A nanobody against a DUF2753 family protein from Vibrio parahaemolyticus

Target, the DUF2753 family protein or possibly one domain of it: MISEWEKHTLLADTALQLDDPVRSILHYQQALSLSEDISECVEIEADERLLISVISCHNLAQFWRWAGDTEYELKYLQLASEKVLTLIPQCPNQNCASFIDSIGWCTKTP

Starting nanobody (VHH), 114 residues: QVQLQESGGGLVQAGGSLRLSCAASGSISSNNAVGWYRQAPGKQREFVAISLGPLGSAAGSVKGRFTISRDNAKNTVYLQMNSLEPEDTAVYYCNVAEGILSYWGQGTQVTVSA

Predicted complex (target, then binder):
Amino acid sequence: MISEWEKHTLLADTALQLDDPVRSILHYQQALSLSEDISECVEIEADERLLISVISCHNLAQFWRWAGDTEYELKYLQLASEKVLTLIPQCPNQNCASFIDSIGWCTKTP
Amino acid sequence: QVQLQESGGGLVQAGGSLRLSCAASGSISSNNAVGWYRQAPGKQREFVAISLGPLGSAAGSVKGRFTISRDNAKNTVYLQMNSLEPEDTAVYYCNVAEGILSYWGQGTQVTVSA
């Protein structure tokens, strides 16, 4: 599942480098779809599932930035932000405060 | 396997409009990426417009003037070209991506006179 995600991400990156954006968007969208399946796979560590999901959204945001479409760029940046925001309920231990600080979100204890 | 045939090209004066069509011999699903490219003599092939499912966009140089659309029931992809300029003169190619495969049409000539 992760190797399939990596394959599509590489195919998309390569297609864009070869000036083939039609094939590139096809594979970036497949990678995003796989990231959703990976998010449901409890055998994969939660932080890895989240990272794959965020990278897939950022890749699409970068694609649409390259294409000059600010509306689609913002859509995928907002989607990536939403995924990061679901992280707080899933922080399992004493590393949560350090992790939250590194991503710029702080849950203050009174 | 998909065979693609472009039509609708021709000679038009600057400021005019054309609508290109790309007929596919096989089914085009909403999960296929489709697009238009163009190549002027002596220049590299250039991205023009792309569509995948509900997503659609045109290259910055033609944004606001060119619009891609598709009719999956007719297996046809369209490019509406408005406010044409002499710099838009090129052979326009339709492209469909399916997995690792890309299918290309033979191209249709668009010539914009000043």

The site is largely helical. The target presents nonpolar side chains at P21, V22, I25, L26, F63, W64 and Y72, polar ones at R23, H27 and Q29, and the acidic loop residues D19, D20 and D69. The nanobody meets this surface with all three CDRs and part of its framework. Numbering is sequential along each chain and follows no antibody scheme.

Each step alters the parent, the best design so far, and is compared with it. Every structure and every gain, loss or neutral effect described here is a computational estimate, not a measurement.

Step 1. I50P, in CDR2, ranks lower than the parent. Isoleucine lies against target V22, I25 and W64, whereas proline reaches only W64. Elsewhere, the binder's Y37 and G56 lose their hydrogen bonds to the target, and its L55 leaves W64. The short ring probably covers too little of this nonpolar patch, and its constrained backbone may disturb the neighboring loop.

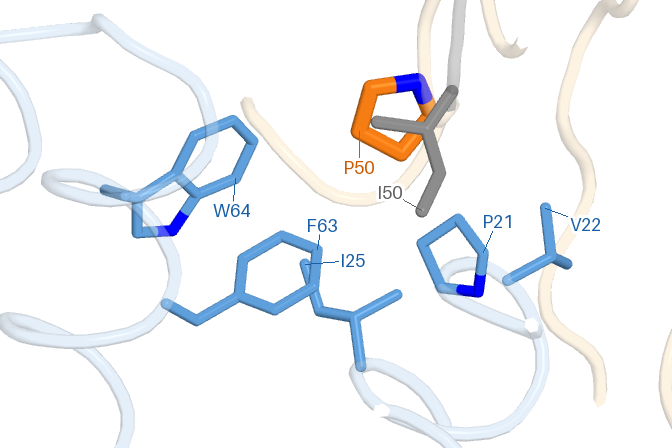
I50P near target V22, I25 and W64, with the old side chain in gray, the new one in orange and target residues in blue. Each close-up shows one of several predicted models, with close polar atoms joined by dashes; a bond that most other predictions lack is treated as absent in the text.

Step 2. A97F, in CDR3, is computed to be strongly unfavorable. The alanine methyl group rests on target V22 and R23. With phenylalanine there, no reliable binding pose emerges, so its contacts cannot be described. A likely explanation is that a rigid aromatic ring exceeds the room available beside the target helix.

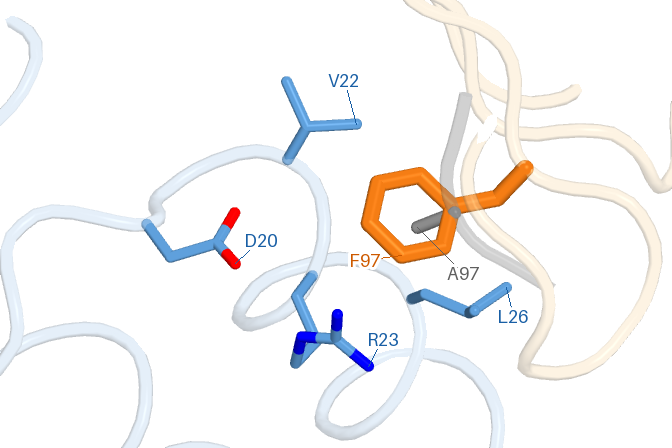
A97F with target D20, V22, R23 and L26.

Step 3. The CDR3 substitution I100T leaves the ranking essentially unchanged. Isoleucine only grazes target L11, R23 and H27. Threonine settles against L11, and the binder's I50 picks up a contact with target F63. The position appears peripheral enough to accept a smaller, more polar side chain. The parent keeps isoleucine.

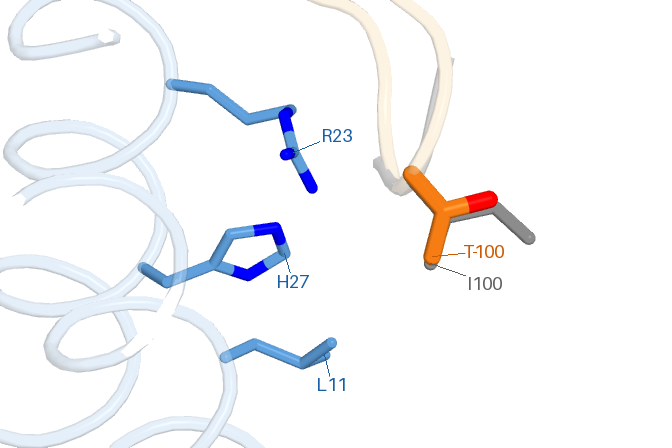
I100T with target L11, R23 and H27.

Step 4. With A97S, the design ranks lower. Alanine's contacts with target V22 and R23 give way to a complex whose arrangement is uncertain. Serine adds only a hydroxyl group, so bulk is an unlikely cause. More plausibly, a polar group is costly to bury against valine and the aliphatic stem of arginine.

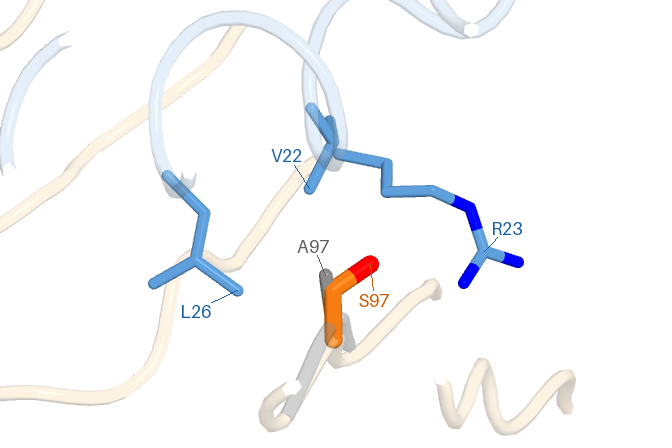
A97S with target V22, R23 and L26.

Step 5. G56N, in CDR2, is computed to be favorable and is carried forward. Glycine makes a backbone hydrogen bond to target Y72, while asparagine merely brushes that residue. The binder also loses the packing of L55 on target W64 and of S57 on target D69. These contacts do not explain the gain. An effect on loop shape is possible, since asparagine tolerates some turn conformations otherwise typical of glycine.

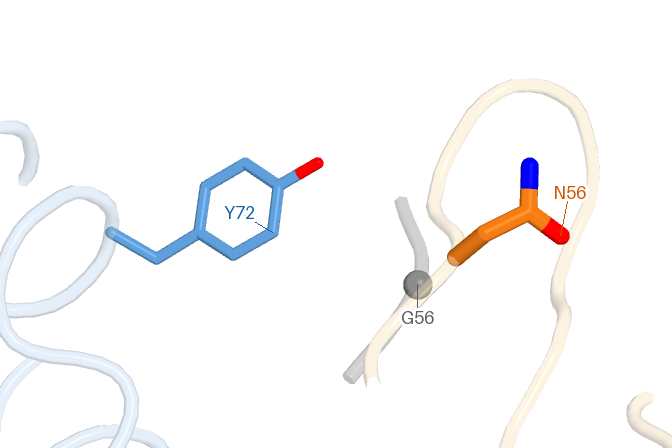
G56N beside target Y72.

Step 6. L55F and S57A, made together in CDR2, rank far lower. In the parent, L55 lies against target Q29 and Y72, and S57 touches target W64 while hydrogen bonding to D69. The variant cannot be placed on the target with confidence. The phenyl ring may crowd its neighbors, and alanine has no hydroxyl to offer the aspartate, but the loss cannot be assigned to either substitution alone.

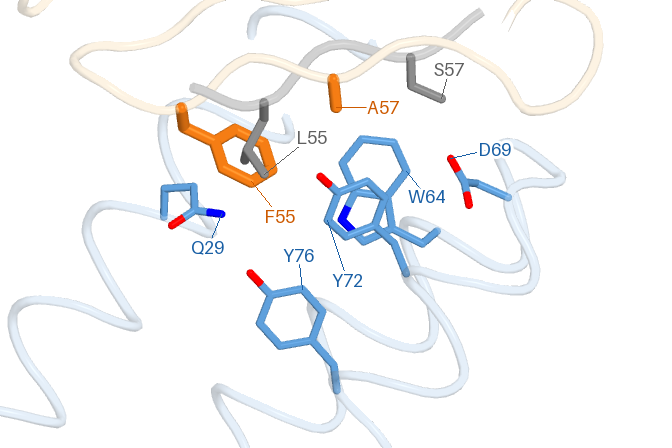
L55F and S57A with target Q29, W64, D69, Y72 and Y76.

Step 7. I100D is computed to be about neutral. In the current parent, I100 contacts target L11 and forms a backbone hydrogen bond to R23. Aspartate keeps only the hydrogen bond and makes no salt bridge with the arginine. The binder's L55 and S57 recover the packing lost in step 5, while its R45 loses a hydrogen bond to the backbone of target D19. Together with step 3, this suggests that side chain 100 matters little, and isoleucine stays.

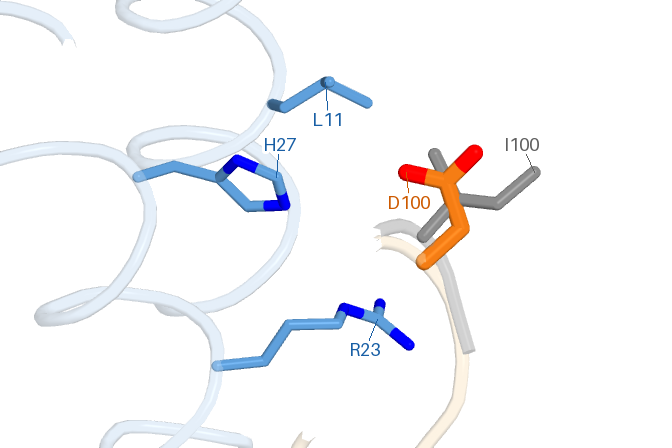
I100D with target L11, R23 and H27.

Step 8. L52I, in CDR2, ranks about level with the parent and is not retained. Both isomers cover target I25, L26 and Q29. The binder's L55 trades target Q29 for W64, and its S102 loses a hydrogen bond to target D20. This stretch of helix seems to accept an aliphatic side chain of this size with either branching pattern.

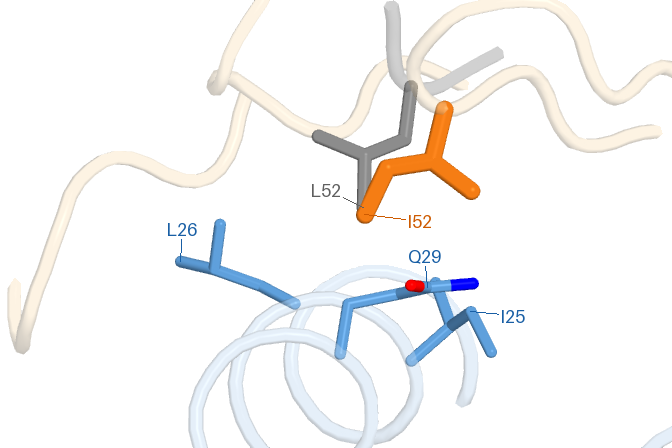
L52I with target I25, L26 and Q29.

Step 9. V34I, in CDR1, makes no appreciable difference to the ranking. Valine and isoleucine alike are at the very limit of contact with target V22, and the rest of the interface is unchanged. This side chain usually points into the nanobody core, where an extra carbon would offer the target nothing. Valine remains.

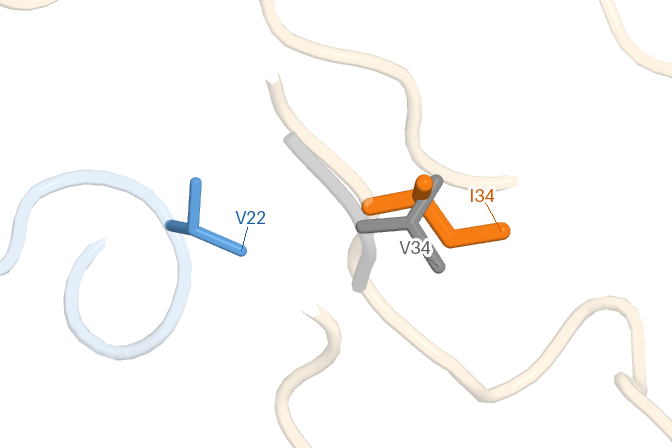
V34I near target V22.

Step 10. The adjacent substitution G35S ranks far lower. Glycine has only marginal contact with target V22, yet the serine variant yields no dependable pose. A sparse contact need not mean spare room. The absence of a side chain may be what allows V22 to approach the binder so closely, although an effect on the nanobody's own structure is also possible.

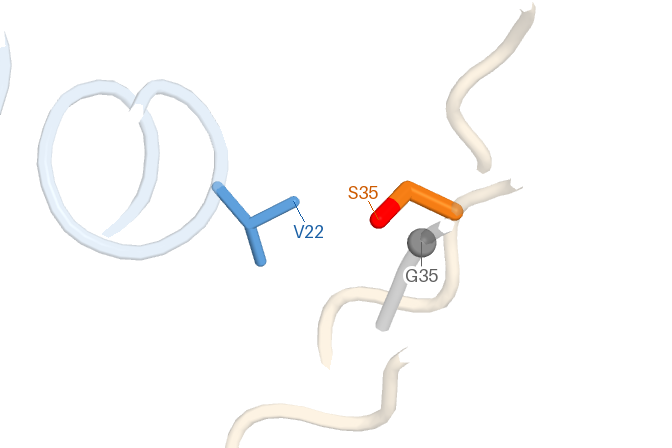
G35S near target V22.

Step 11. N95F, at the base of CDR3, is computed to be highly unfavorable. Asparagine lies against target V22, and with phenylalanine the docking becomes uncertain. A nonpolar ring might seem a natural partner for valine, but the binder's A33, Y37, I50 and A97 already surround that residue. The ring probably has nowhere to go.

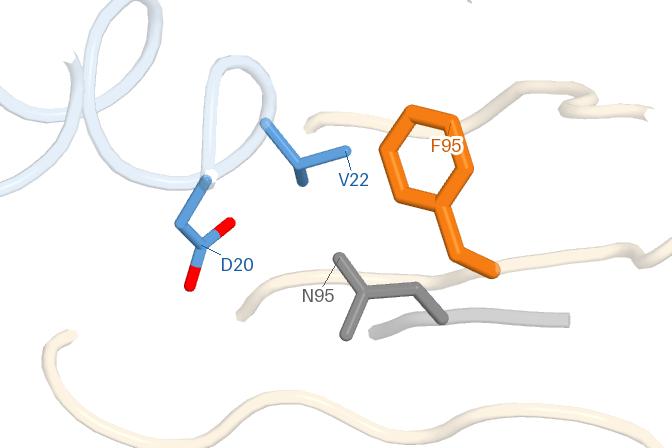
N95F with target D20 and V22.

Step 12. A33Y, in CDR1, also ranks far below the parent. Alanine fits against target V22 and L26, whereas the tyrosine variant has no trustworthy pose. As at positions 35 and 95, enlarging a residue that faces V22 is penalized. The simplest inference is that the added bulk holds the two surfaces apart.

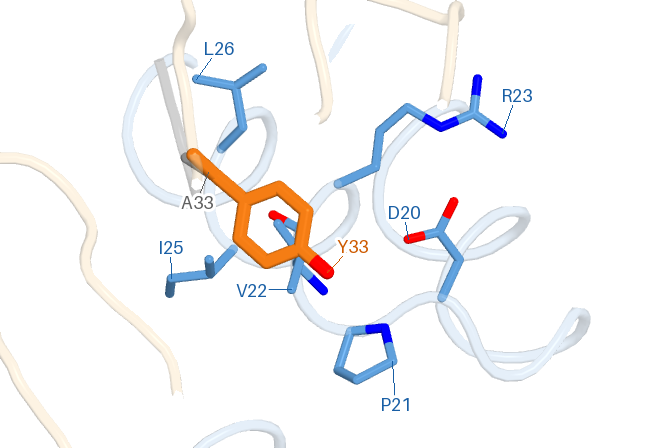
A33Y laid onto the parent's pose, with target D20, P21, V22, R23, I25 and L26.

Step 13. L55I, in CDR2, ranks higher and joins G56N in the parent. Leucine contacts target Q29 and Y72, and isoleucine keeps both while adding W64. Moving the branch closer to the backbone may fit the side chain better against the two aromatic residues. The W64 contact alone is probably not the whole explanation, since leucine regains it in steps 7 and 8 with no net benefit.

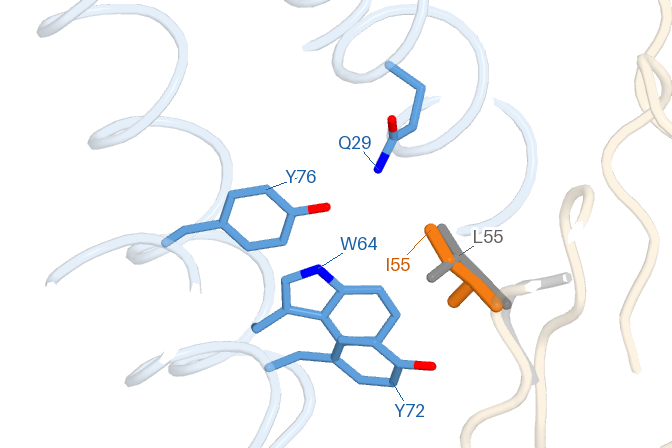
L55I with target Q29, W64, Y72 and Y76.

Step 14. A97M is computed to be strongly unfavorable. Alanine touches target V22 and R23, while methionine keeps R23 and reaches L26 but leaves V22. The binder's I100 gains a backbone hydrogen bond to R23, but its L52 loses target L26, I55 loses Q29 and N95 loses V22. The long side chain appears to make its new contact by displacing others, consistent with the limited space inferred in step 2.

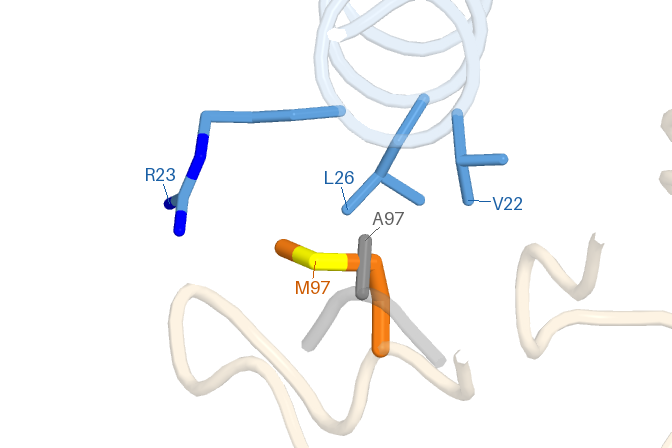
A97M with target V22, R23 and L26.

Step 15. For A97P the ranking is lower. Proline preserves alanine's contacts with target V22 and R23, and the binder's G99 and L101 gain backbone hydrogen bonds to R23. However, its A33 separates from target V22 and L26, and its N95 from V22. The ring may reshape CDR3 and loosen the nonpolar center of the interface, a cost that the added hydrogen bonds evidently do not offset.

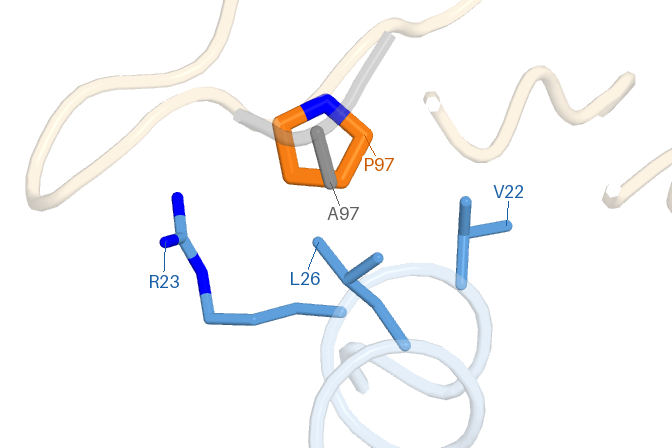
A97P with target V22, R23 and L26.

Step 16. I50L in CDR2 and A97V in CDR3 together rank higher, and both are kept. Position 50 retains target I25 and exchanges V22 and W64 for F63. Valine at 97 holds target V22 and R23 and adds L26. The binder's I100 gains a backbone hydrogen bond to R23 but leaves target L11, and its N95 leaves V22. Valine may succeed in reaching L26 without methionine's length, serine's polarity or proline's backbone constraint. Neither substitution is tested alone, so the gain belongs to the pair.

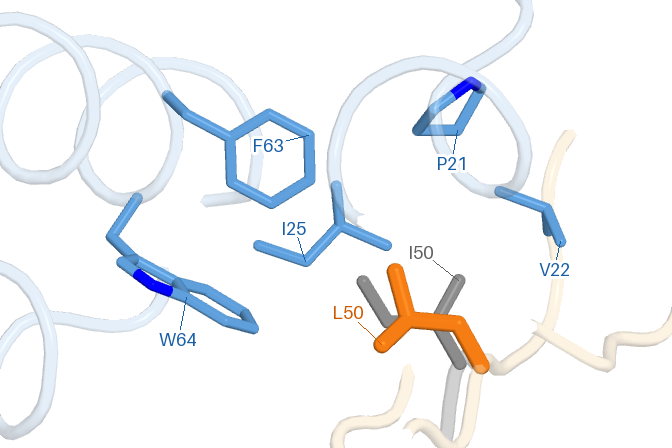
I50L with target P21, V22, I25, F63 and W64.

The best design overall carries I50L, L55I, G56N and A97V. It ranks far higher than the starting nanobody, and its interface is predicted with confidence.

Final nanobody: QVQLQESGGGLVQAGGSLRLSCAASGSISSNNAVGWYRQAPGKQREFVALSLGPINSAAGSVKGRFTISRDNAKNTVYLQMNSLEPEDTAVYYCNVVEGILSYWGQGTQVTVSA

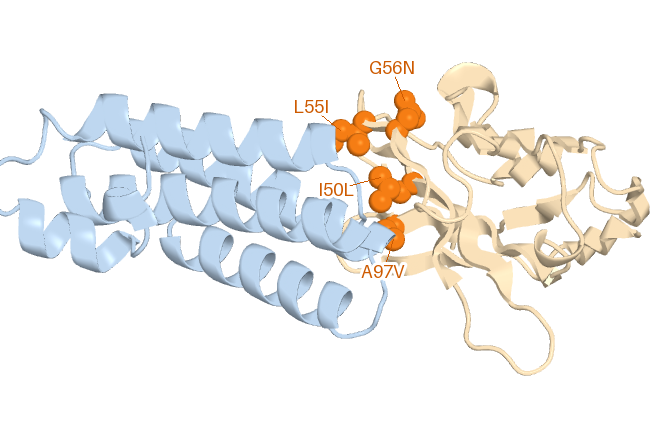
The final complex, with the target in pale blue, the binder in pale orange and the side chains that differ from the start as orange spheres.

For this target, the predictions favor a close, mainly nonpolar fit around V22, I25 and L26. The binder needs little bulk where it faces V22: alanine at 33, glycine at 35, asparagine rather than a large ring at 95, and a compact nonpolar residue at 97, best represented by valine in combination with L50. Framework Y37 and F47 complete this region by covering target P21, and Y37 also hydrogen bonds to target D20 and the backbone of V22.

In CDR2, the predictions favor medium-sized aliphatic side chains. These are leucine at 50 against target I25 and F63, leucine or isoleucine at 52 against I25, L26 and Q29, and isoleucine at 55 against Q29, W64 and Y72. Asparagine is preferred to glycine at 56, for reasons the contacts leave open. The final model also pairs the binder's S57 and K63 with target D69, through a hydrogen bond and a salt bridge, and links the backbone of its G99 and I100 to target H27 and R23, though the separate value of these bonds is untested. Position 100 tolerates polar and acidic replacements, and position 34 a slightly larger aliphatic one.

The substitutions to avoid, on these predictions, are aromatic residues at 33, 95 and 97, serine at 35 or 97, methionine at 97, proline at 50 or 97, and L55F combined with S57A.